# Changing a nanobody against an archaeal DUF1937 protein

The target is a DUF1937 domain-containing protein from an archaeon; the sequence used here may be just one domain of it.

Target: MIEYLATPYTHENPFIMDFRAAVSDIIAADLMRQGRVIFAPITMCHPLATKYKLPQDWKFWGKFDEEFIKICGKLLVITLKGWKESTGVTAEIKLAKKYEIPIEYIDPEPYIKL

Starting nanobody: QVQLQESGGGLVQAGGSLRLSCAASGSKYLPAGMGWYRQAPGKQRELLASITLTGSTTYADSVKDRFTISRDNAKNTVYLQINSLKPEDTAVYYCNSLFLRGGDDYEDYWGQGTQVTVSS

Here is the predicted structure of the unmutated complex.
Amino acid sequence: MIEYLATPYTHENPFIMDFRAAVSDIIAADLMRQGRVIFAPITMCHPLATKYKLPQDWKFWGKFDEEFIKICGKLLVITLKGWKESTGVTAEIKLAKKYEIPIEYIDPEPYIKL
Amino acid sequence: QVQLQESGGGLVQAGGSLRLSCAASGSKYLPAGMGWYRQAPGKQRELLASITLTGSTTYADSVKDRFTISRDNAKNTVYLQINSLKPEDTAVYYCNSLFLRGGDDYEDYWGQGTQVTVSS
Repeated sequence: MIEYLATPYTHENPFIMDFRAAVSDIIAADLMRQGRVIFAPITMCHPLATKYKLPQDWKFWGKFDEEFIKICGKLLVITLKGWKESTGVTAEIKLAKKYEIPIEYIDPEPYIKL
Repeated sequence: QVQLQESGGGLVQAGGSLRLSCAASGSKYLPAGMGWYRQAPGKQRELLASITLTGSTTYADSVKDRFTISRDNAKNTVYLQINSLKPEDTAVYYCNSLFLRGGDDYEDYWGQGTQVTVSS
């Protein structure tokens, strides 16, 4: 069963986008180390968007992400600050409900606390 | 209560090198990003280099072949190696960090600055 890992991403400050992508990568790696099958769209989209200047918003990535949500068995939502206001996370939660996919929330604090 | 303390500045001859350090204290969290800026008298503060949590770097064109940014997350410290120094590099060098604060916001913190003076 594929688990889709959602995190807030898009922000006007590029350092915050880099940070959000890094948190997604760290959590994805930890879950993979536990033997879980993770798809982390931010891990793929962030380097493509930054290196090749692709749009970074849901309008551009939404169809891509929806196709992966359709085939996943669980949506994982990283509750990193800003997640409730995130257009992408909000859309991903809505799609998970539409396709009757269970949602699990992940606390990022253990991964970012000194 | 986040505090940034720069060190490593000083007087150096043209062509020389310095290693600047910036130690962060007082945060519960790793910084989202860290950077180095400089400001010469009468000029605007200039971004020189930045580094992300996972080590990705960006440099201003004016310094990209001479300056190197790095970070040590275990020491919560960022470094700027500044090589082949020229008199026009004379400035106060500042470290900057973005930290999560309470709520949904991020906050910039700045160090006090360290003077770099390059003599001809």

The site is largely helical. The nanobody's CDR2 and CDR3 loops meet a stretch bearing the target's Phe15, Ile16, Asp18, Phe19 and Ala22, while CDR1 lies along the target's C-terminal end, from Glu109 to Leu114. Numbering is sequential along each chain and follows no antibody scheme. All structures and outcomes here are computed, and none has been checked by experiment.

## 1. Lysine 28 to valine

Lys28, in the binder's CDR1, makes a backbone-to-backbone hydrogen bond with the target's Leu114. The valine variant comes out level with the starting design, which stays in place. The bond survives, as one would expect of a contact that needs no side chain.

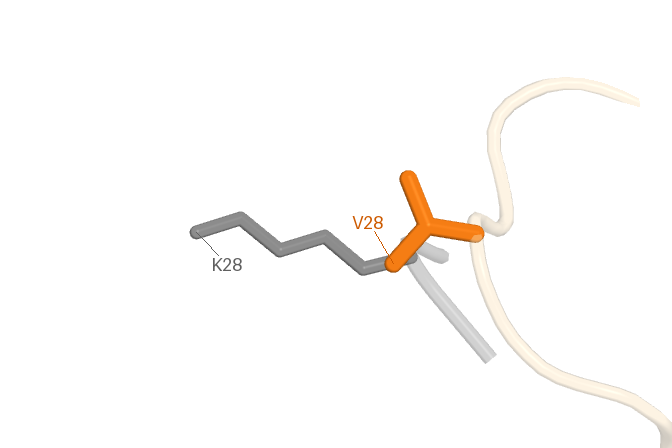
Lysine 28 to valine, with the old side chain gray and the new one orange; target residues, blue in these close-ups, are too distant to be drawn here. The close-ups each come from a single predicted structure, whose polar contacts are dashed; the description keeps to bonds found in a majority of the models.

## 2. Glycine 103 to aspartate

Gly103, in CDR3, only grazes the target's Lys81. The prediction is essentially unchanged, and glycine stays. An acid might pair with that lysine, but the aspartate remains just as peripheral and forms no salt bridge.

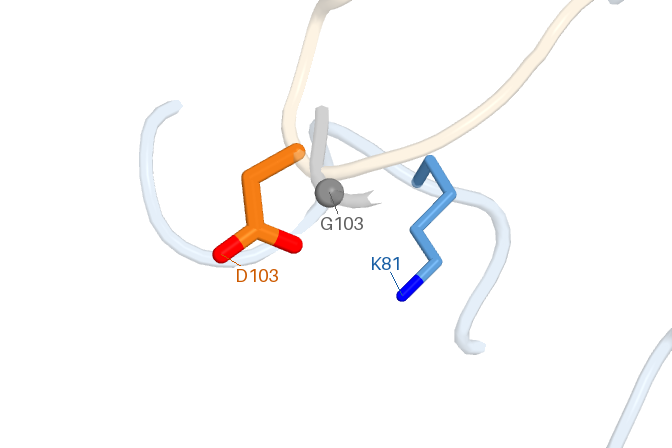
Glycine 103 to aspartate, beside the target's Lys81.

## 3. Aspartate 104 to glutamine

Next along CDR3, Asp104 brushes the target's Lys81, Gly82 and Glu85. Glutamine comes out neither ahead nor behind and is not kept. It makes a hydrogen bond to Lys81 involving the backbone, which perhaps adds little because water competes well at the edge of an interface.

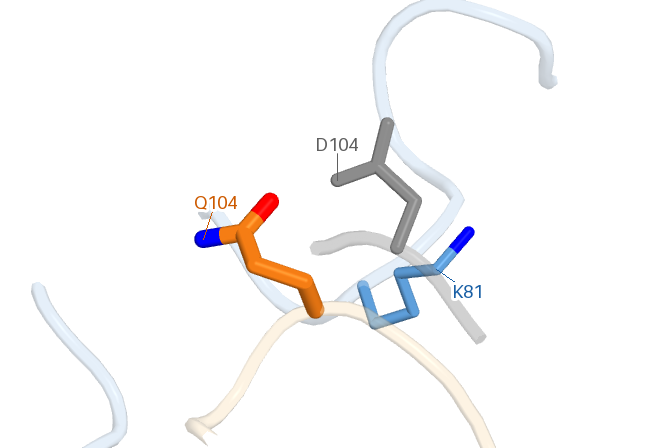
Aspartate 104 to glutamine near the target's Lys81, with the old binder laid onto the new pose.

## 4. Threonine 52 to glycine

Thr52, in CDR2, rests against the target's Asp18. This variant comes out ahead in the prediction and becomes the best design so far.

Glycine itself hardly reaches the target's Phe15 and Asp18, but its neighbours gain: the binder's Leu53 and Thr54 now make backbone hydrogen bonds to Asp18, and the Thr54 side chain bonds to it too. Removing the branched threonine probably lets the loop settle around the carboxylate.

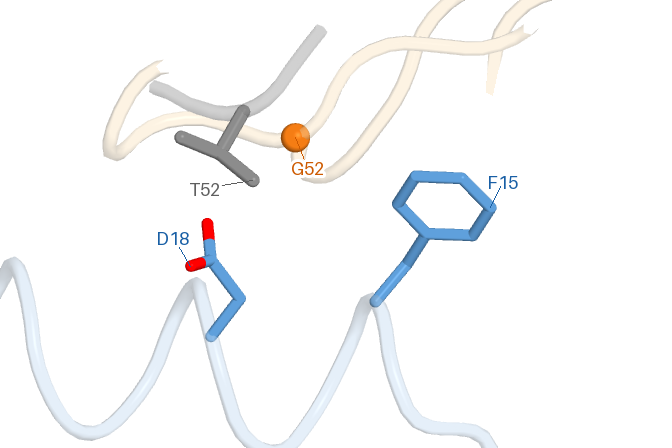
Threonine 52 to glycine, with the target's Phe15 and Asp18.

## 5. Threonine 58 to glutamate

Thr58, further along CDR2, has no consistent contact with the target. The change makes no real difference to the prediction and is set aside. Glutamate finds no lasting partner in this pose either.

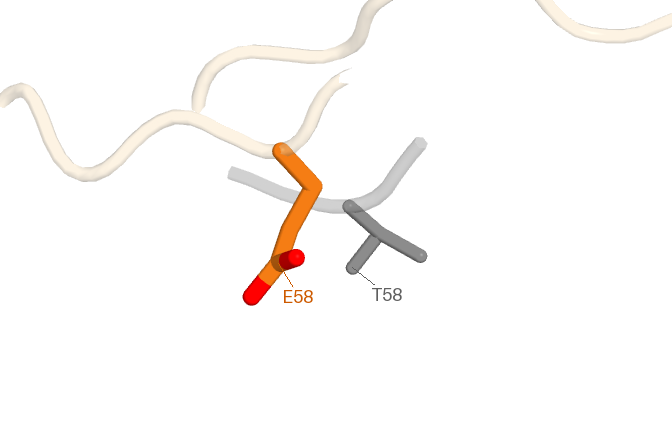
Threonine 58 to glutamate, with no target residue near enough to draw.

## 6. Serine 56 to tyrosine

Ser56, also in CDR2, sits at the very edge of contact with the target's Asp18. Tyrosine comes out ahead and is carried forward alongside Gly52.

Its ring lies against the target's Pro14, Phe15 and Asp18, and in CDR1 the binder's Leu30 gains contact with the target's Ile112. Proline and phenylalanine are good partners for an aromatic face, so the likely benefit is covering nonpolar surface that serine could not reach.

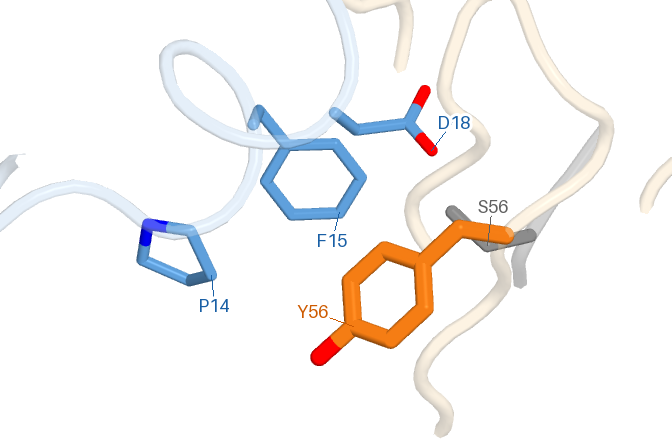
Serine 56 to tyrosine, with the target's Pro14, Phe15 and Asp18.

## 7. Tyrosine 29 to arginine

Tyr29, in CDR1, hydrogen-bonds to the target's Glu109 and nestles against Glu109, Ile112 and Lys113. The variant falls far behind in the prediction, so tyrosine stays.

Arginine forms a salt bridge with Glu109 and still touches Ile112, but the Lys113 contact goes, and the binder's Leu30 loses both its backbone hydrogen bond and its packing with Ile112. The ring seems to seat this stretch of CDR1 in a way that a flexible, charged chain cannot.

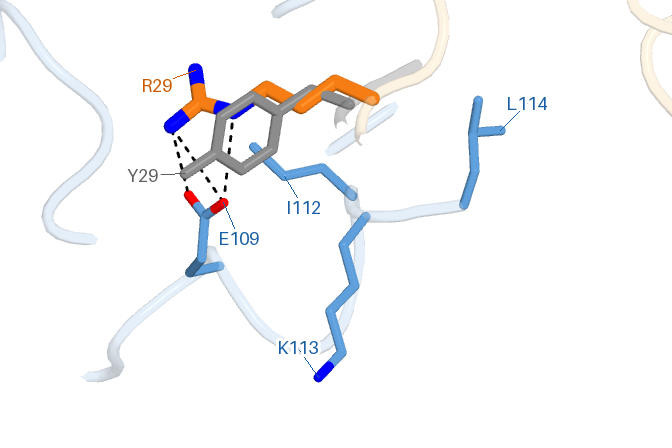
Tyrosine 29 to arginine, with the target's Glu109, Ile112, Lys113 and Leu114.

## 8. Leucine 98 to asparagine

In the best design so far, Leu98 of CDR3 only skims the target's Asn13 and Ile16. The prediction hardly moves, and the change is dropped. Asparagine holds no regular contact, suggesting that leucine contributes little here.

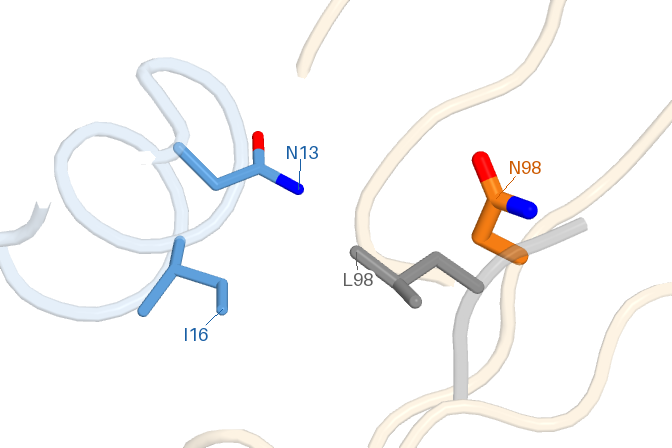
Leucine 98 to asparagine, near the target's Asn13 and Ile16.

## 9. Lysine 28 to threonine

The binder's Lys28 still meets the target through its backbone bond to Leu114. Threonine finishes about even and is not adopted. It preserves that bond and adds contact with the target's Lys113. As with valine, the main chain appears to be what matters.

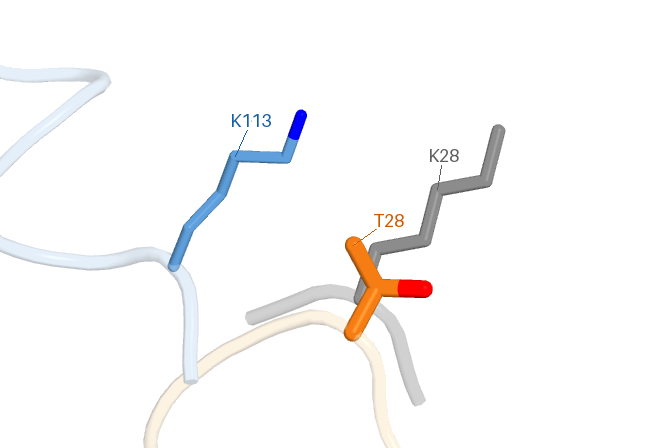
Lysine 28 to threonine, beside the target's Lys113.

## 10. Alanine 32 to valine

Ala32, in CDR1, touches the target's Phe19. Valine leaves the prediction much where it was, so alanine remains. The larger side chain reaches the target's Phe15 and Ile16 as well as Phe19; there is apparently room for it, but the extra contact brings no clear gain.

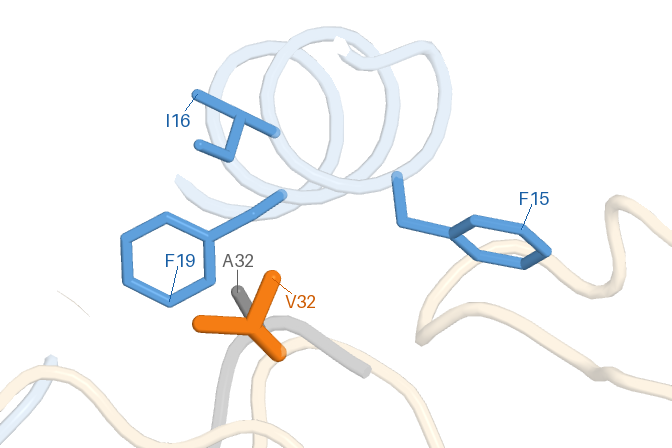
Alanine 32 to valine, with the target's Phe15, Ile16 and Phe19.

## 11. Threonine 58 to glutamate

The change from variant 5 returns in a design that now carries Tyr56, and in which the binder's Thr58 leans on the target's Phe15. This time it comes out ahead in the prediction and is kept.

Glutamate also lies against Phe15, with no new hydrogen bond or salt bridge, so the contacts do not explain the gain. The different outcome may reflect this position having come within reach of the target.

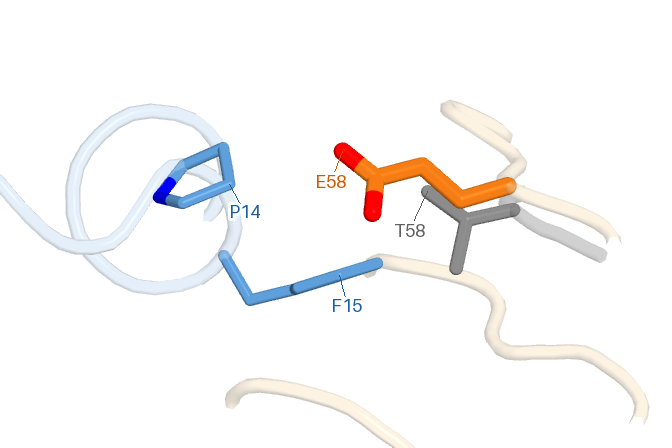
Threonine 58 to glutamate, with the target's Pro14 and Phe15.

## 12. Leucine 98 to phenylalanine

The binder's Leu98 remains on the fringe of the target's Asn13 and Ile16. Phenylalanine moves the prediction ahead and joins the best design so far.

The new ring meets the target's Phe15, while the binder's Leu100 takes over contact with the target's Ile16 from the binder's Tyr106. An aromatic side chain plausibly fills space that both leucine and asparagine left open.

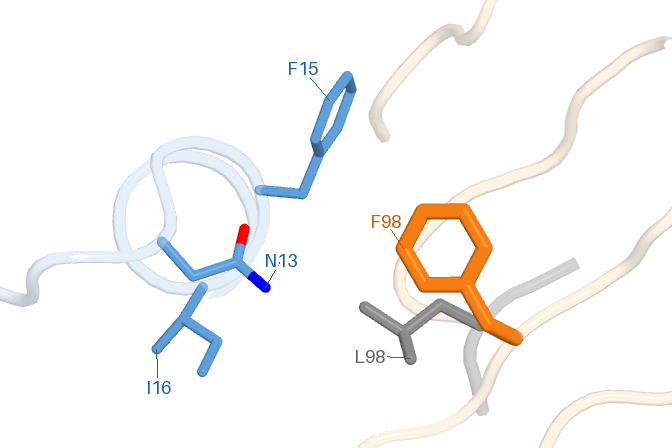
Leucine 98 to phenylalanine, with the target's Asn13, Phe15 and Ile16.

## 13. Glycine 33 to alanine

Gly33, in CDR1, makes no sustained contact with the target. The two designs come out about equal, and glycine is retained. The added methyl group reaches the target's Phe15, but may bury too little additional surface to matter.

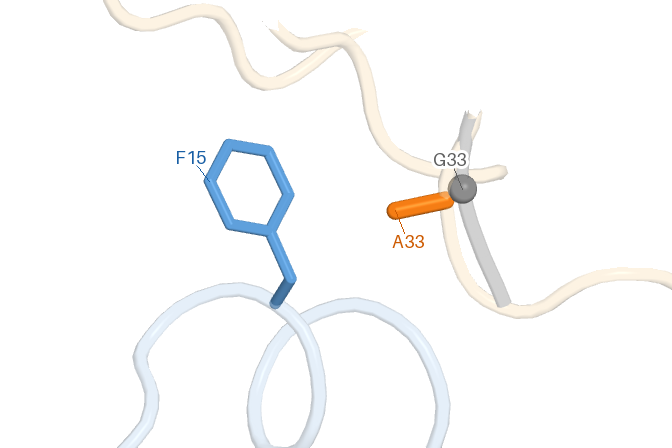
Glycine 33 to alanine, beside the target's Phe15.

## 14. Tyrosine 56 to arginine

The binder's Tyr56 now spans the target's Pro14, Phe15, Asp18 and Thr50. Arginine lands far behind in the prediction and is discarded.

It keeps contact with Pro14 and Phe15 and forms a salt bridge with Asp18, but misses Thr50. Meanwhile the binder's Leu53 and Thr54 lose their backbone bonds to Asp18, and Leu53 leaves the target's Ala22, although the binder's Leu100 picks up the target's Leu80. The salt bridge seems a poor trade for the ring and the loop's close fit around Asp18.

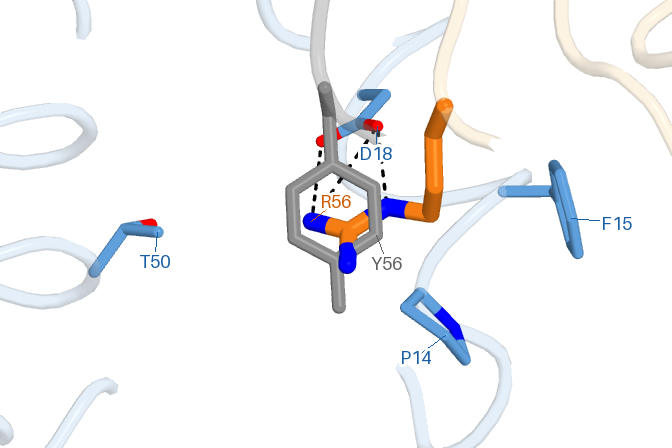
Tyrosine 56 to arginine, with the target's Pro14, Phe15, Asp18 and Thr50.

## 15. Leucine 100 to tyrosine

Leu100, in CDR3, sits against the target's Ile16 and Phe19. The result is roughly a tie, and leucine stays. Tyrosine keeps those contacts and hydrogen-bonds to the target's Arg20. The binder's Tyr106 regains Ile16, but its Phe98 parts from the target's Phe15, so gains and losses may cancel.

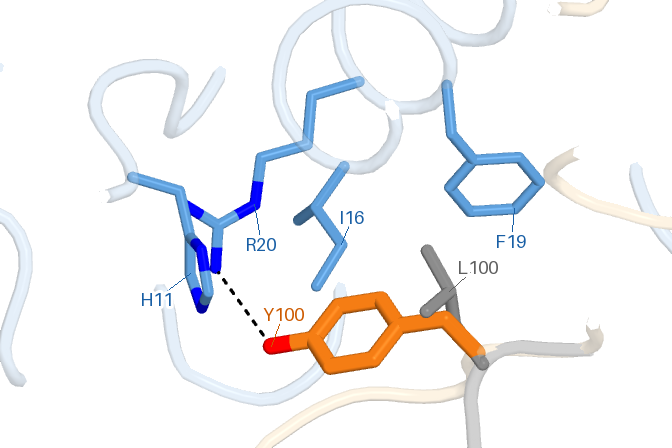
Leucine 100 to tyrosine, with the target's His11, Ile16, Phe19 and Arg20.

## 16. Tyrosine 56 to glycine

This change removes the CDR2 ring that covers the target's Pro14, Phe15, Asp18 and Thr50. The variant comes out far behind, and Tyr56 is kept. The predicted placement of the binder is too uncertain to read contacts from. Lost packing is a likely cause, perhaps compounded by a looser loop.

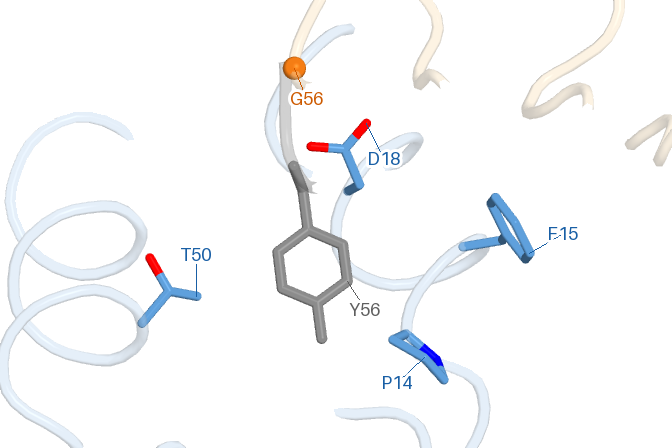
Tyrosine 56 to glycine, with the target's Pro14, Phe15, Asp18 and Thr50.

## 17. Phenylalanine 98 to tryptophan

The binder's Phe98 rests against the target's Phe15. With tryptophan the prediction holds steady, so phenylalanine remains. The larger ring meets the same partner, suggesting that either aromatic serves and further bulk adds nothing.

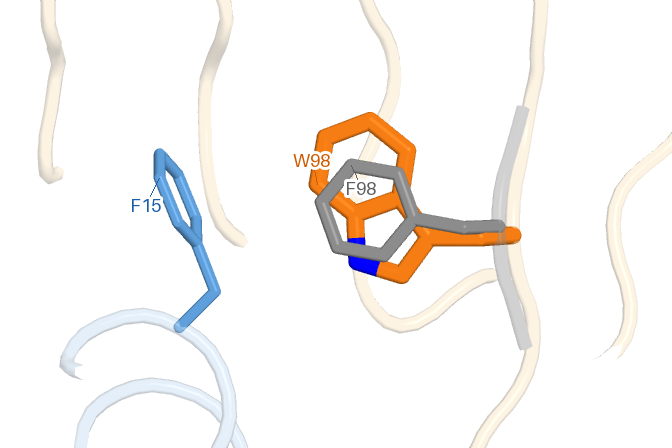
Phenylalanine 98 to tryptophan, beside the target's Phe15.

## 18. Leucine 53 to phenylalanine

Leu53, in CDR2, hydrogen-bonds through its backbone to the target's Asp18 and fits against Phe19 and Ala22. The change puts the design far behind in the prediction and is not kept.

Phenylalanine still touches Phe19 and Ala22, but the bond to Asp18 disappears. Packing is lost elsewhere too: the binder's Leu30, Tyr56 and Leu100 part from the target's Ile112, Thr50 and Ile16, respectively. The ring is probably too bulky here and shifts the whole binder.

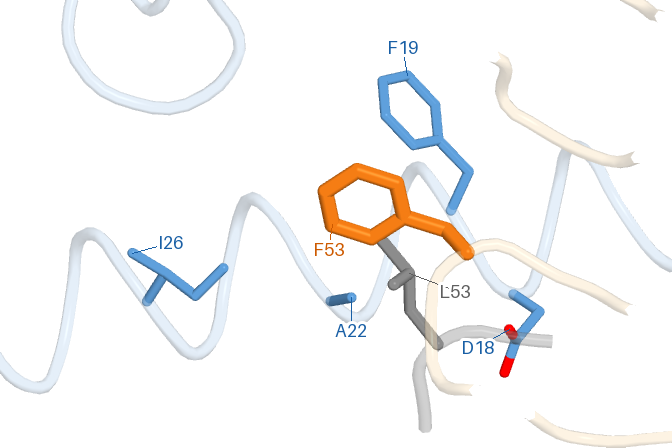
Leucine 53 to phenylalanine, with the target's Asp18, Phe19, Ala22 and Ile26.

## 19. Serine 27 to threonine

Ser27, in CDR1, makes only glancing contact with the target's Leu114. Threonine comes out behind, and serine stays.

Its own contact is just as faint, but the binder's Tyr29 no longer packs with the target's Glu109, and the binder's Leu30 loses its backbone bond and packing with the target's Ile112. The branched side chain may alter the shape of the loop.

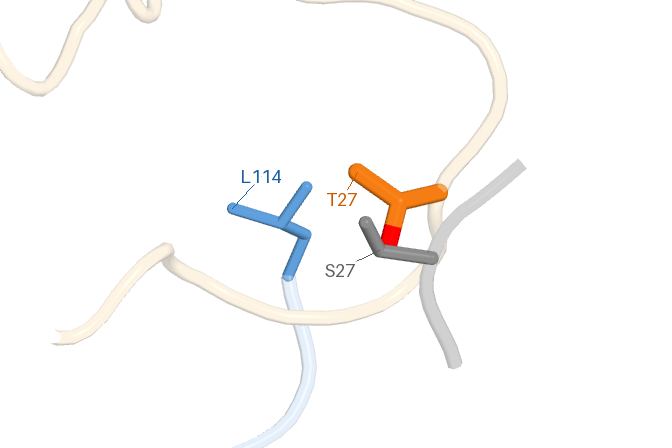
Serine 27 to threonine, beside the target's Leu114.

## The final design

The best design overall is variant 12, which combines threonine 52 to glycine, serine 56 to tyrosine, threonine 58 to glutamate and leucine 98 to phenylalanine. It comes out far ahead of the start in the prediction, with a confidently modelled interface.

Final nanobody: QVQLQESGGGLVQAGGSLRLSCAASGSKYLPAGMGWYRQAPGKQRELLASIGLTGYTEYADSVKDRFTISRDNAKNTVYLQINSLKPEDTAVYYCNSFFLRGGDDYEDYWGQGTQVTVSS

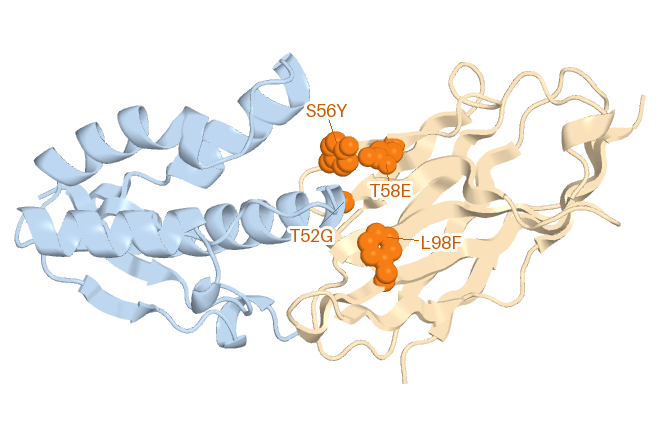
The final complex, with the target pale blue, the binder pale orange and the side chains that differ from the start as orange spheres.

## What this target wants

The predictions favor covering the target's nonpolar patch of Pro14, Phe15, Ile16 and Phe19. In the binder, that means tyrosine at 56, phenylalanine or tryptophan at 98, and leucine or tyrosine at 100. Glutamate at 58 helps once it lies against the target's Phe15, for reasons that remain unclear.

The target's Asp18 appears best served by hydrogen bonds from the binder's Leu53 and Thr54, with glycine at 52 making room. At the target's C-terminal end, the predictions favor the binder's Tyr29, flanked by backbone bonds from positions 28 and 30 to the target's Leu114 and Ile112. The side chain at 28 is forgiving, and the changes tried at binder positions 32, 33, 103 and 104 matter little.

In the binder, the predictions argue against trading Tyr29 or Tyr56 for arginine, even when a salt bridge results, and against glycine at 56, phenylalanine at 53 or threonine at 27. Wherever these setbacks leave a readable pose, other binder residues lose hydrogen bonds and packing, so a change is best judged by what happens across the whole interface.